Scientist: A tryptophan on a short helix marks this site, with strands and loops around it. The target is a metal-binding protein from Chloroflexota, and the binder is a nanobody, numbered sequentially along its chain.

The target sequence is MRLGRKVSLGILGILFLIGCQGSSPSAQQGSPLAKEVVTVYRTPRCGCCGEYIRYLRDHDVAVHVIEQDDLTPLKQQWGIPESMRSCHTSRVGPYVVEGHVPLEAIARLLKERPNARGIALPGMPPGSPGMGGSRAGPLTIYLLTADGQARPWMEW

The starting nanobody is DVQLQESGGGSVQAGGSLTLSCTASGLTFDYYDMGWYRQAPGKERELIATILYDGIPLYKDSVQGRFIITRDNTGDNTKSTVTLQMNRLKPEDTAVYYCNTLNVLTVRQTWGQGTRVTVSS

This is the structural model for those sequences.
């Protein structure tokens, strides 16, 4: 009575755990970022850069970090206008992702695959991913166009 | 180390076309963006077109619609050839054109020696 019933209930509990974790890989395959590595380029001693990296990792995004003392040459080569710049920049697949861009915007970028350099959230707005505080209103995410301009693309 | 060979420069009348070529060798992975810069007399070097390691072309506004950058990778990605087809050339396009590679993991750049393009009015 004592041993067989409790062991059987424990085994059933394990089977539920196995079923819960193993049966639905399609949700993982449906997510654009599930197969992507985000490469984050940051300066040393950048606190908000670190918080953005933590945000990505907390959402199970694979992150590769590259430290450089000066990101300006990189941002210039990638055609990121000064008005669009933040403390850090990232690469995701073929795209540049400038600043504290929410994963929802990155997911849309990878789904739509526009003919563009990438996307940007300029500066360090309060309440953006990796930043403290609350959003004062919607944040505009810009498309970095192939000709080196920026245009509104998404409200978050 | 990455080595670059550039070719294809010369002189042409306004409205004409030229094609520049750049072969990068010594590549080991798909981590190199490639591009073209130009430097007109008395001006700073400016980026005009890039093609990222996944093949997405990007252009400066002044050449959009006239210039076409393409990339052909060979074999194990140990060589990459980028071409710049330059159409409807203007006297303002007169410059020395430089091929460039950027290793996106190390941020190291490699530059070609430059190819002169002259566009007569």
């Amino acid at each position: 009575m004592r041993l067989g019933r409790k062991v059987s209930l424990g085994i059933l509990g394990i089977l539920f755990l196995i079923g819960c974790q193993g049966s639905s890989p399609s949700a993982q395959q449906g997510s654009p970022l599930a197969k992507e590595v985000v490469t984050v380029y940051r300066t040393p001693r950048c606190g908000c850069c670190g918080e953005y990296i933590r945000y990505l990792r907390d959402h199970d995004v694979a992150v590769h970090v590259i430290e450089q003392d000066d990101l300006t040459p990189l941002k210039q080569q990638w055609g990121i206008p000064e008005s669009m710049r933040s403390c850090h920049t990232s690469r995701v697949g073929p795209y540049v992702v400038e600043g504290h861009v929410p994963l929802e915007a990155i997911a849309r970028l990878l789904k739509e695959r526009p003919n563009a350099r990438g996307i940007a959230l300029p500066g360090m707005p309060p309440g953006s991913p990796g930043m403290g505080g609350s959003r004062a209103g919607p944040l505009t995410i810009y498309l970095l166009t192939a000709d080196g301009q920026a245009r509104p693309w998404m409200e978050w | 180390d990455v080595q670059l060979q550039e070719s294809g420069g010369g002189s042409v009348q306004a409205g004409g076309s030229l094609t520049l070529s750049c072969t990068a060798s010594g590549l080991t992975f798909d981590y190199y963006d490639m591009g073209w810069y130009r430097q007109a007399p008395g001006k700073e070097r400016e980026l005009i077109a890039t093609i990222l390691y996944d093949g997405i072309p990007l252009y400066k506004d002044s050449v959009q619609g006239r210039f076409i950058i393409t990339r052909d990778n060979t074999g194990d990605n140990t060589k990459s050839t980028v071409t710049l087809q330059m159409n409807r050339l203007k006297p303002e396009d007169t410059a020395v054109y430089y091929c460039n590679t950027l290793n996106v993991l190390t941020v190291r750049q490699t530059w070609g020696q430059g190819t002169r393009v002259t566009v007569s009015s």

Colleague: That tryptophan is the target's W78. All the structures and binding effects here come from computation, not measurement. Each candidate is compared with the parent, the best design so far.

Scientist: Then take L58->R in the binder's CDR2. The leucine rests against target A116, R117 and A146.

Colleague: It is predicted to weaken binding. No reliable pose emerges, but a positive charge beside target R117 would plausibly be repelled.

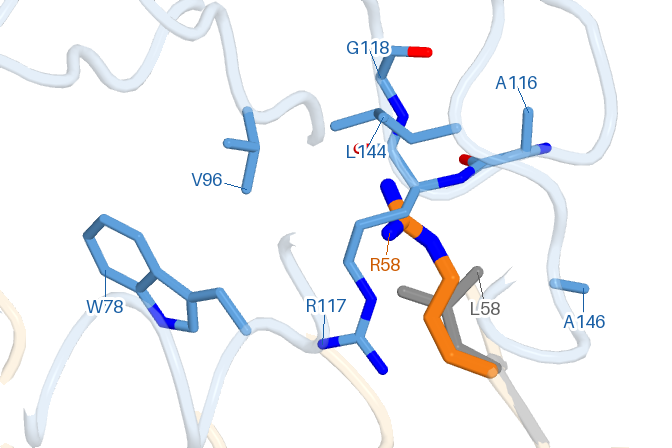
L58->R, overlaid on the parent's pose near target A116, R117 and A146, with the old side chain gray, the new one orange and target residues blue. Here and below, any dashes link polar atoms that lie close in one sampled model; the text counts only contacts that most of the models share.

Scientist: What about D33->Y in CDR1? The aspartate hydrogen-bonds to target W78 and forms a salt bridge with target R91.

Colleague: That scores far below the parent. The pose is uncertain, though tyrosine cannot keep the salt bridge and may be too bulky for this spot.

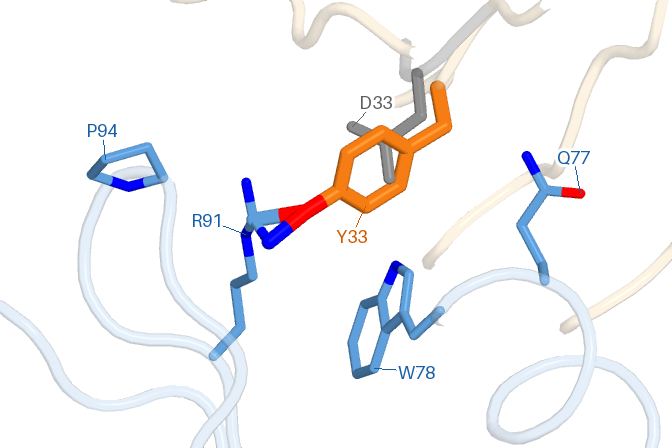
D33->Y beside target W78 and R91.

Scientist: And L58->V + L105->E? Besides the CDR2 leucine, that replaces a CDR3 leucine lying against target I66.

Colleague: Predicted binding is about unchanged, so the parent stays. V58 only grazes target Q76 through G79 and R117, E105 makes a backbone hydrogen bond with target H64, and binder L102 leaves target L74. Gains and losses may cancel, but the two substitutions cannot be separated.

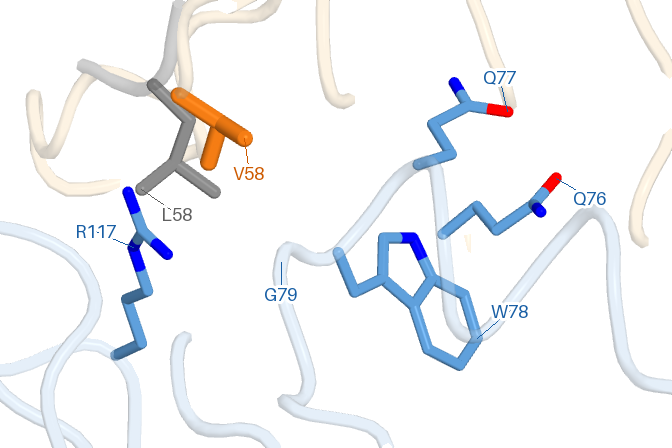
L58->V near target Q76 through G79 and R117, with the old binder overlaid on the new pose.

Scientist: How does L105->I fare, at that same contact with target I66?

Colleague: It is a poorer predicted binder, with no dependable pose. Isoleucine is just as hydrophobic but branches nearer the backbone, so shape may matter here.

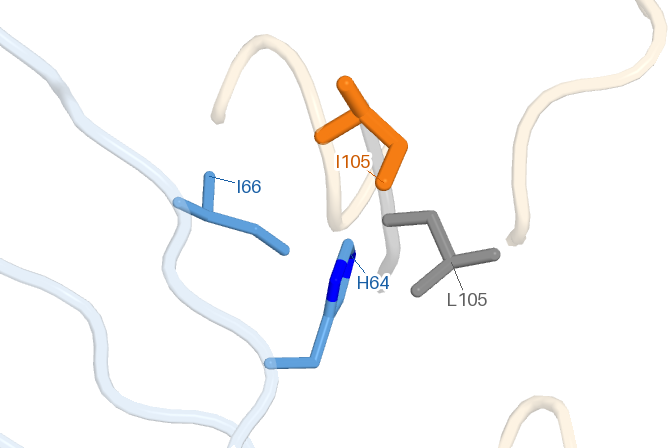
L105->I beside target H64 and I66.

Scientist: Suppose the leucine on target I66 is shortened, with L105->A?

Colleague: That is predicted to impair binding too. The geometry is unresolved, but a methyl group probably covers little of I66.

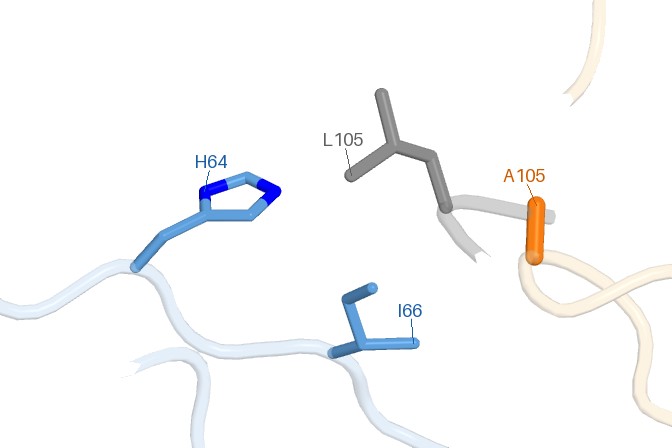
L105->A beside target H64 and I66.

Scientist: Further along CDR3, V107 sits against target Q68 and L74. What does V107->I do?

Colleague: It scores below the parent. There is no trustworthy pose to explain why, although room for an extra carbon may be lacking.

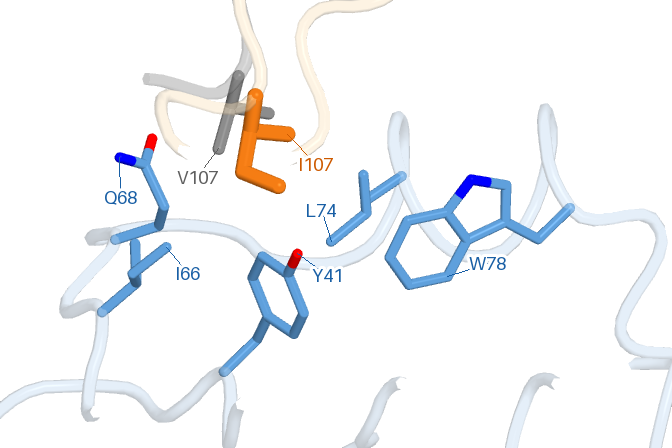
V107->I near target Q68 and L74, overlaid on the parent's pose.

Scientist: In CDR2, D54 leans on target P94. What happens with D54->G?

Colleague: It is predicted to strengthen binding greatly, and becomes the parent. G54 hardly meets P94, while binder I56 moves from P94 onto target N115, A116 and R117. Binder L52 leaves target R91, and binder D61 no longer sits close to the like charge of target D147. Glycine probably lets the loop settle differently, through its flexibility or its lack of a side chain.

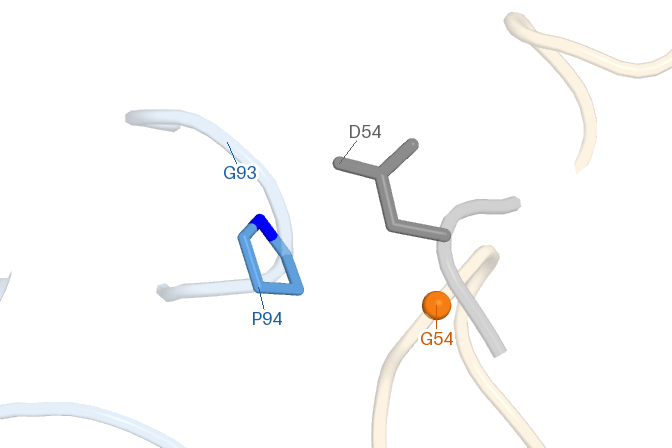
D54->G beside target G93 and P94.

Scientist: How about L102->N + L105->F in CDR3? L102 nestles against target L74, Q77 and W78, while L105 now just brushes target T39, H64 and I66.

Colleague: The pair is predicted to destabilize the complex severely. N102 hydrogen-bonds to Q77 but gives up the leucine's packing, and F105 still makes only glancing contact. I suspect the lost hydrophobic cover on L74 and W78, though neither substitution is isolated.

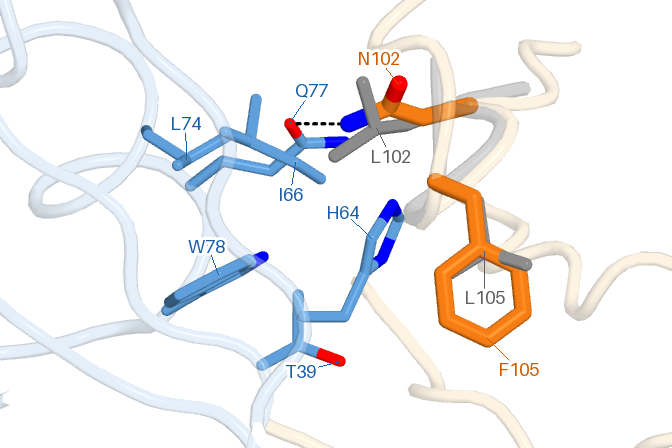
L102->N + L105->F among target T39, H64, I66, L74, Q77 and W78.

Scientist: In this parent, L58 lies against target R117. What about L58->N?

Colleague: That is a better predicted binder and takes over as parent. N58 hydrogen-bonds to the backbone of target Q76 and touches G79 and R117. Elsewhere, binder Y31 reaches target G93, and L105 gains a backbone hydrogen bond with target H64. A short, neutral amide seems suited to the exposed backbone at the helix end.

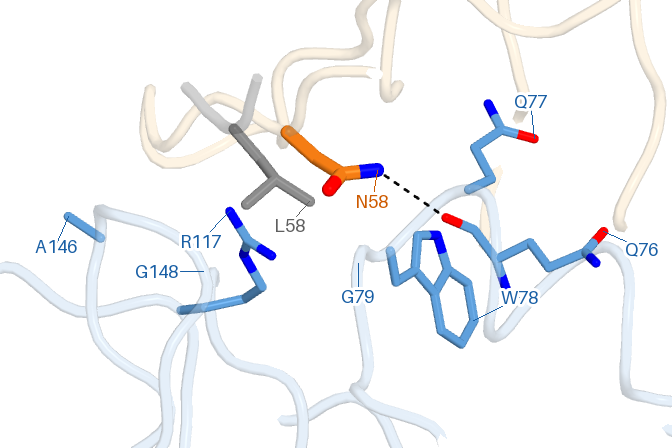
L58->N near target Q76, G79 and R117.

Scientist: V104 in CDR3 has a backbone hydrogen bond with target Y41 and rests on target R91. Does V104->F change anything?

Colleague: It scores level with the parent, which stays. F104 keeps both interactions. Binder Y53 takes over from Y31 at target G93, and binder V107 loses contact with target Y41. A bond made through the backbone presumably depends little on the side chain.

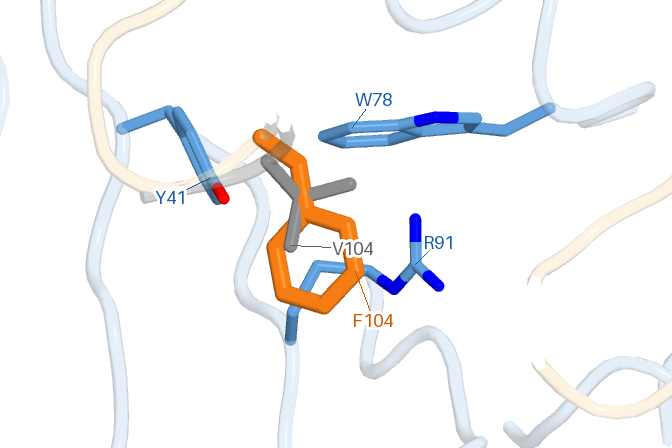
V104->F beside target Y41, W78 and R91.

Scientist: Consider Y31->M + D33->V in CDR1. The tyrosine touches target G93, and the aspartate still links target W78 and R91.

Colleague: Together they are predicted to weaken binding sharply, and no reliable pose results. Valine can make neither of the aspartate's polar bonds. That fits the result with D33->Y, although Y31->M may contribute.

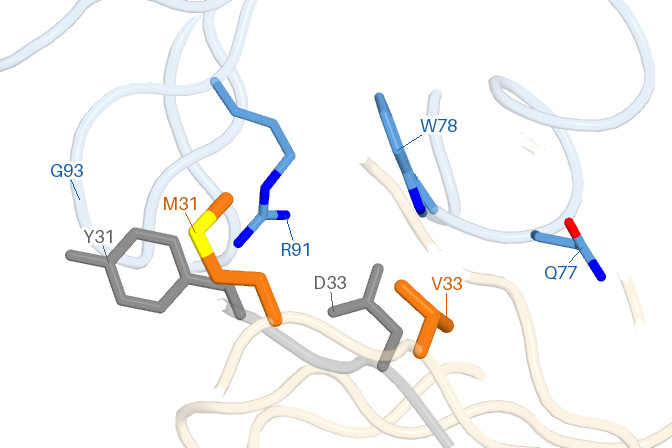
Y31->M + D33->V near target W78, R91 and G93.

Scientist: G54 scarcely reaches target P94. What comes of G54->L?

Colleague: The candidate scores far below the parent. L54 does pack against target P94 and Y95, but binder I56 loses target N115. With both aspartate and leucine trailing glycine, a side chain here probably interferes with how CDR2 sits, even when it adds contact.

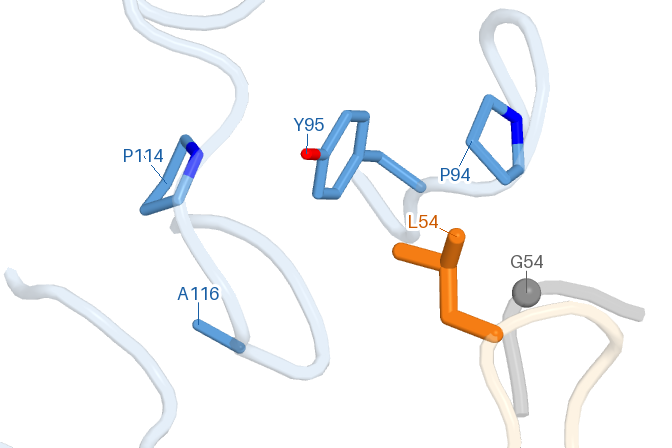
G54->L beside target P94 and Y95.

Scientist: And V104->I, where the valine meets target Y41 and R91?

Colleague: Predicted binding holds about steady, and the parent is kept. I104 preserves the backbone bond and the packing, while binder Y31 loses target G93 and V107 loses target I66. The position seems tolerant of hydrophobic side chains of different sizes.

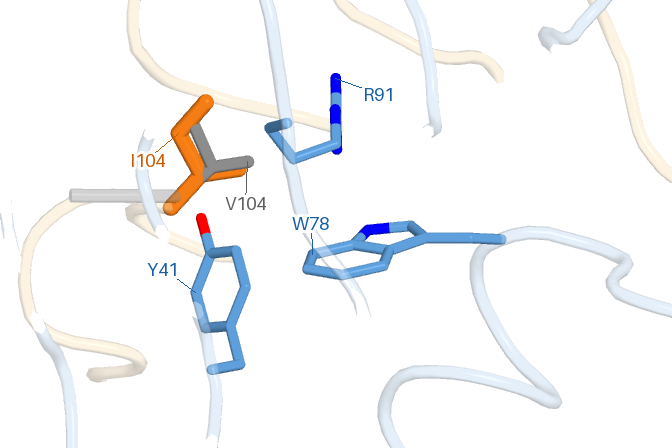
V104->I beside target Y41, W78 and R91.

Scientist: What about Y53->I + V104->F? Y53 in CDR2 only skims target R91 and P94, and V104 has its contacts with target Y41 and R91.

Colleague: This is predicted to improve binding, and it becomes the parent. I53 packs against P94, and F104 keeps the valine's interactions, though binder Y31 leaves target G93 and N58 leaves target R117. Since V104->F alone makes little difference, the gain probably comes from a compact aliphatic group fitting the proline ring, or from the two substitutions together.

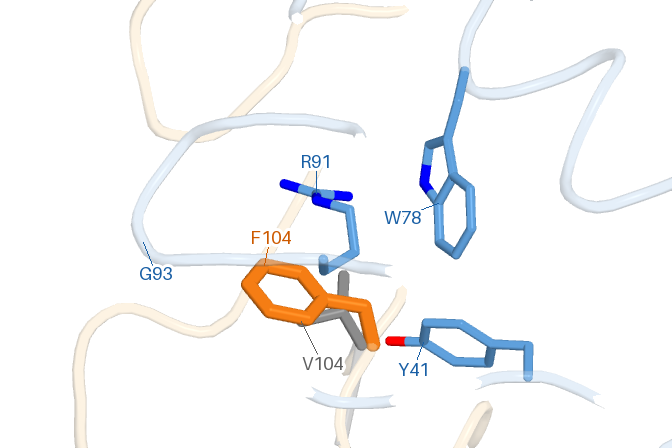
The V104->F substitution of this pair, near target Y41, W78 and R91.

Scientist: Take L52->F + N58->I in CDR2. L52 now lies against target W78 and R117, while N58 bonds to the target's Q76 backbone and touches G79.

Colleague: That is a much poorer predicted binder. F52 adds contact with target V96, and I58 packs against W78, G79 and R117, but the Q76 bond is gone. Binder Y37 and T50 also lose their hydrogen bonds with target Q77, and I53 leaves P94. The added hydrophobic bulk seems to disturb the polar contacts along the helix.

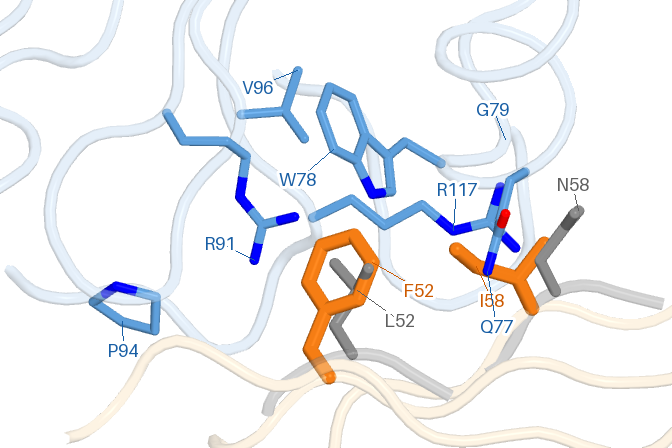
L52->F + N58->I near target W78, G79, V96 and R117.

Scientist: P57, also in CDR2, makes a backbone hydrogen bond with target R117. How does P57->E do?

Colleague: It is predicted to destabilize the complex. E57 keeps that bond but shows no salt bridge with the arginine. Meanwhile binder L47 loses target Q77, and L52 loses R117. Proline's rigidity may be holding its neighbors in place.

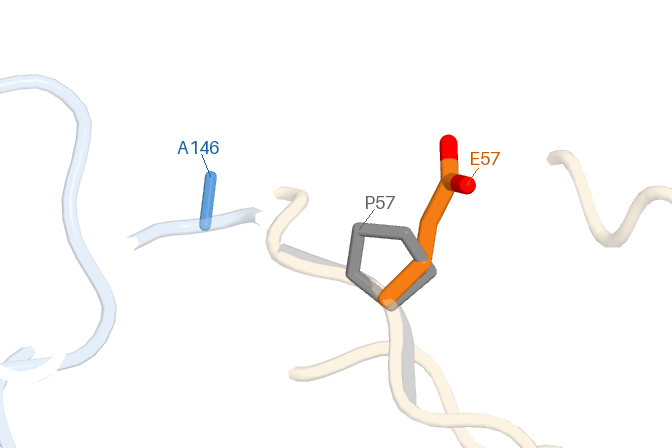
P57->E near target A146.

Scientist: V107 currently fits against target Y41, Q68 and L74. What about V107->F?

Colleague: It is predicted to impair binding heavily. F107 retains those partners and adds target I66, while binder N58 replaces L52 against target R117. The contacts alone don't explain so large a drop. Still, isoleucine and phenylalanine both trail valine, which suggests limited space.

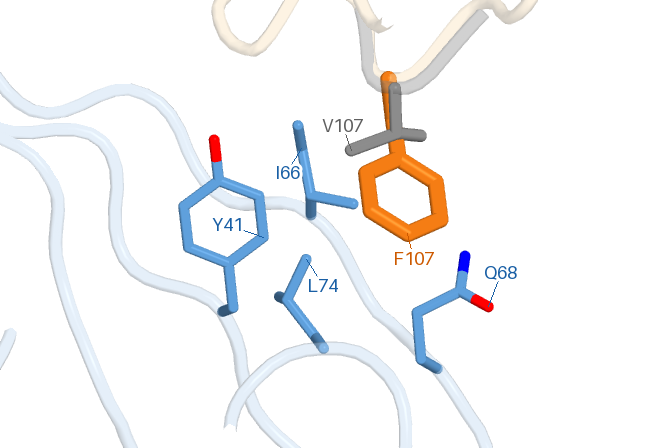
V107->F among target Y41, I66, Q68 and L74, with the old binder overlaid on the new pose.

Scientist: And N58->I alone, replacing the asparagine at the target's Q76 backbone and G79?

Colleague: It scores below the parent. I58 packs against target W78, G79 and R117, but its side chain cannot hydrogen-bond to Q76. Binder Y37 loses its bond to target Q77, P57 loses its bond to R117, and L52 leaves W78. The amide seems more useful here than extra packing. The drop is smaller than with L52->F included, so that phenylalanine probably does harm of its own in the pair.

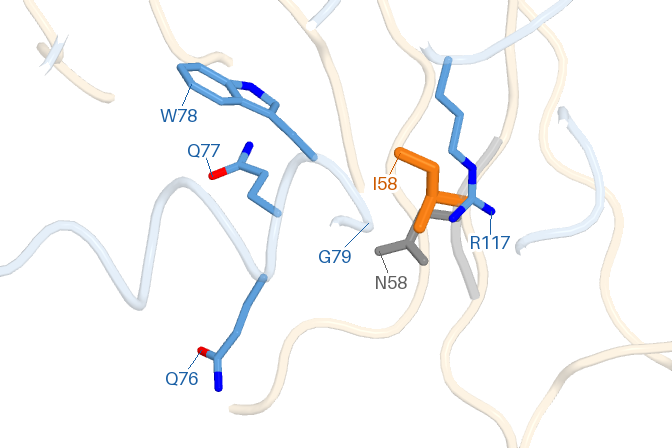
N58->I beside target Q76, W78, G79 and R117.

Scientist: Which design comes out best overall?

Colleague: The one carrying Y53->I + D54->G + L58->N + V104->F. It is a far better predicted binder than the starting nanobody, and its interface is modelled with confidence.

Its sequence is DVQLQESGGGSVQAGGSLTLSCTASGLTFDYYDMGWYRQAPGKERELIATILIGGIPNYKDSVQGRFIITRDNTGDNTKSTVTLQMNRLKPEDTAVYYCNTLNFLTVRQTWGQGTRVTVSS

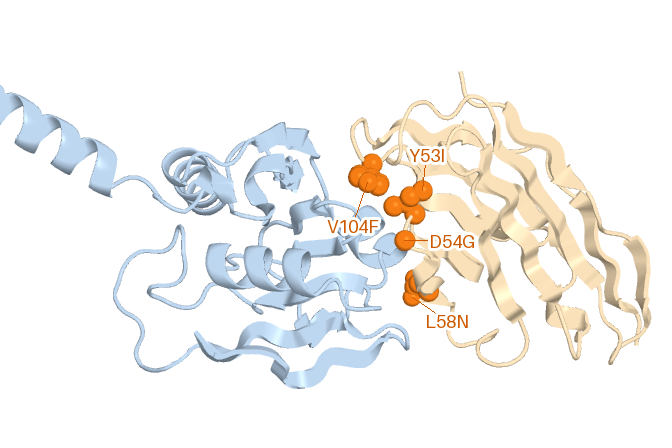
The whole final complex, with the target pale blue, the binder pale orange and the side chains that differ from the start as orange spheres.

Scientist: So what does this target want from a binder?

Colleague: The predictions favor a polar core with closely fitted hydrophobic groups around it. Binder D33 supplies a small acid for target W78 and R91. Binder Y37 and T50 hydrogen-bond with target Q77, and a neutral amide at binder position 58 reaches the Q76 backbone. Binder L52 and L102 flank W78, with L102 also covering target L74.

In CDR2, they favor glycine at 54 and proline at 57, probably for loop shape, with I53 against target P94 and I56 along target N115 through R117. In CDR3, positions 104 and 105 make backbone bonds with target Y41 and H64. Valine, isoleucine and phenylalanine all suit 104, while leucine scores above isoleucine or alanine at 105, and 107 does best as valine.

The changes to avoid are losing the acid at 33, restoring a side chain at 54, putting arginine or isoleucine at 58, and enlarging 107. Bulk at 52 and polarity at 102 also look unfavorable, though each appears only in a pair. Extra contact alone does not ensure better predicted binding, especially when it costs hydrogen bonds along the target's helix.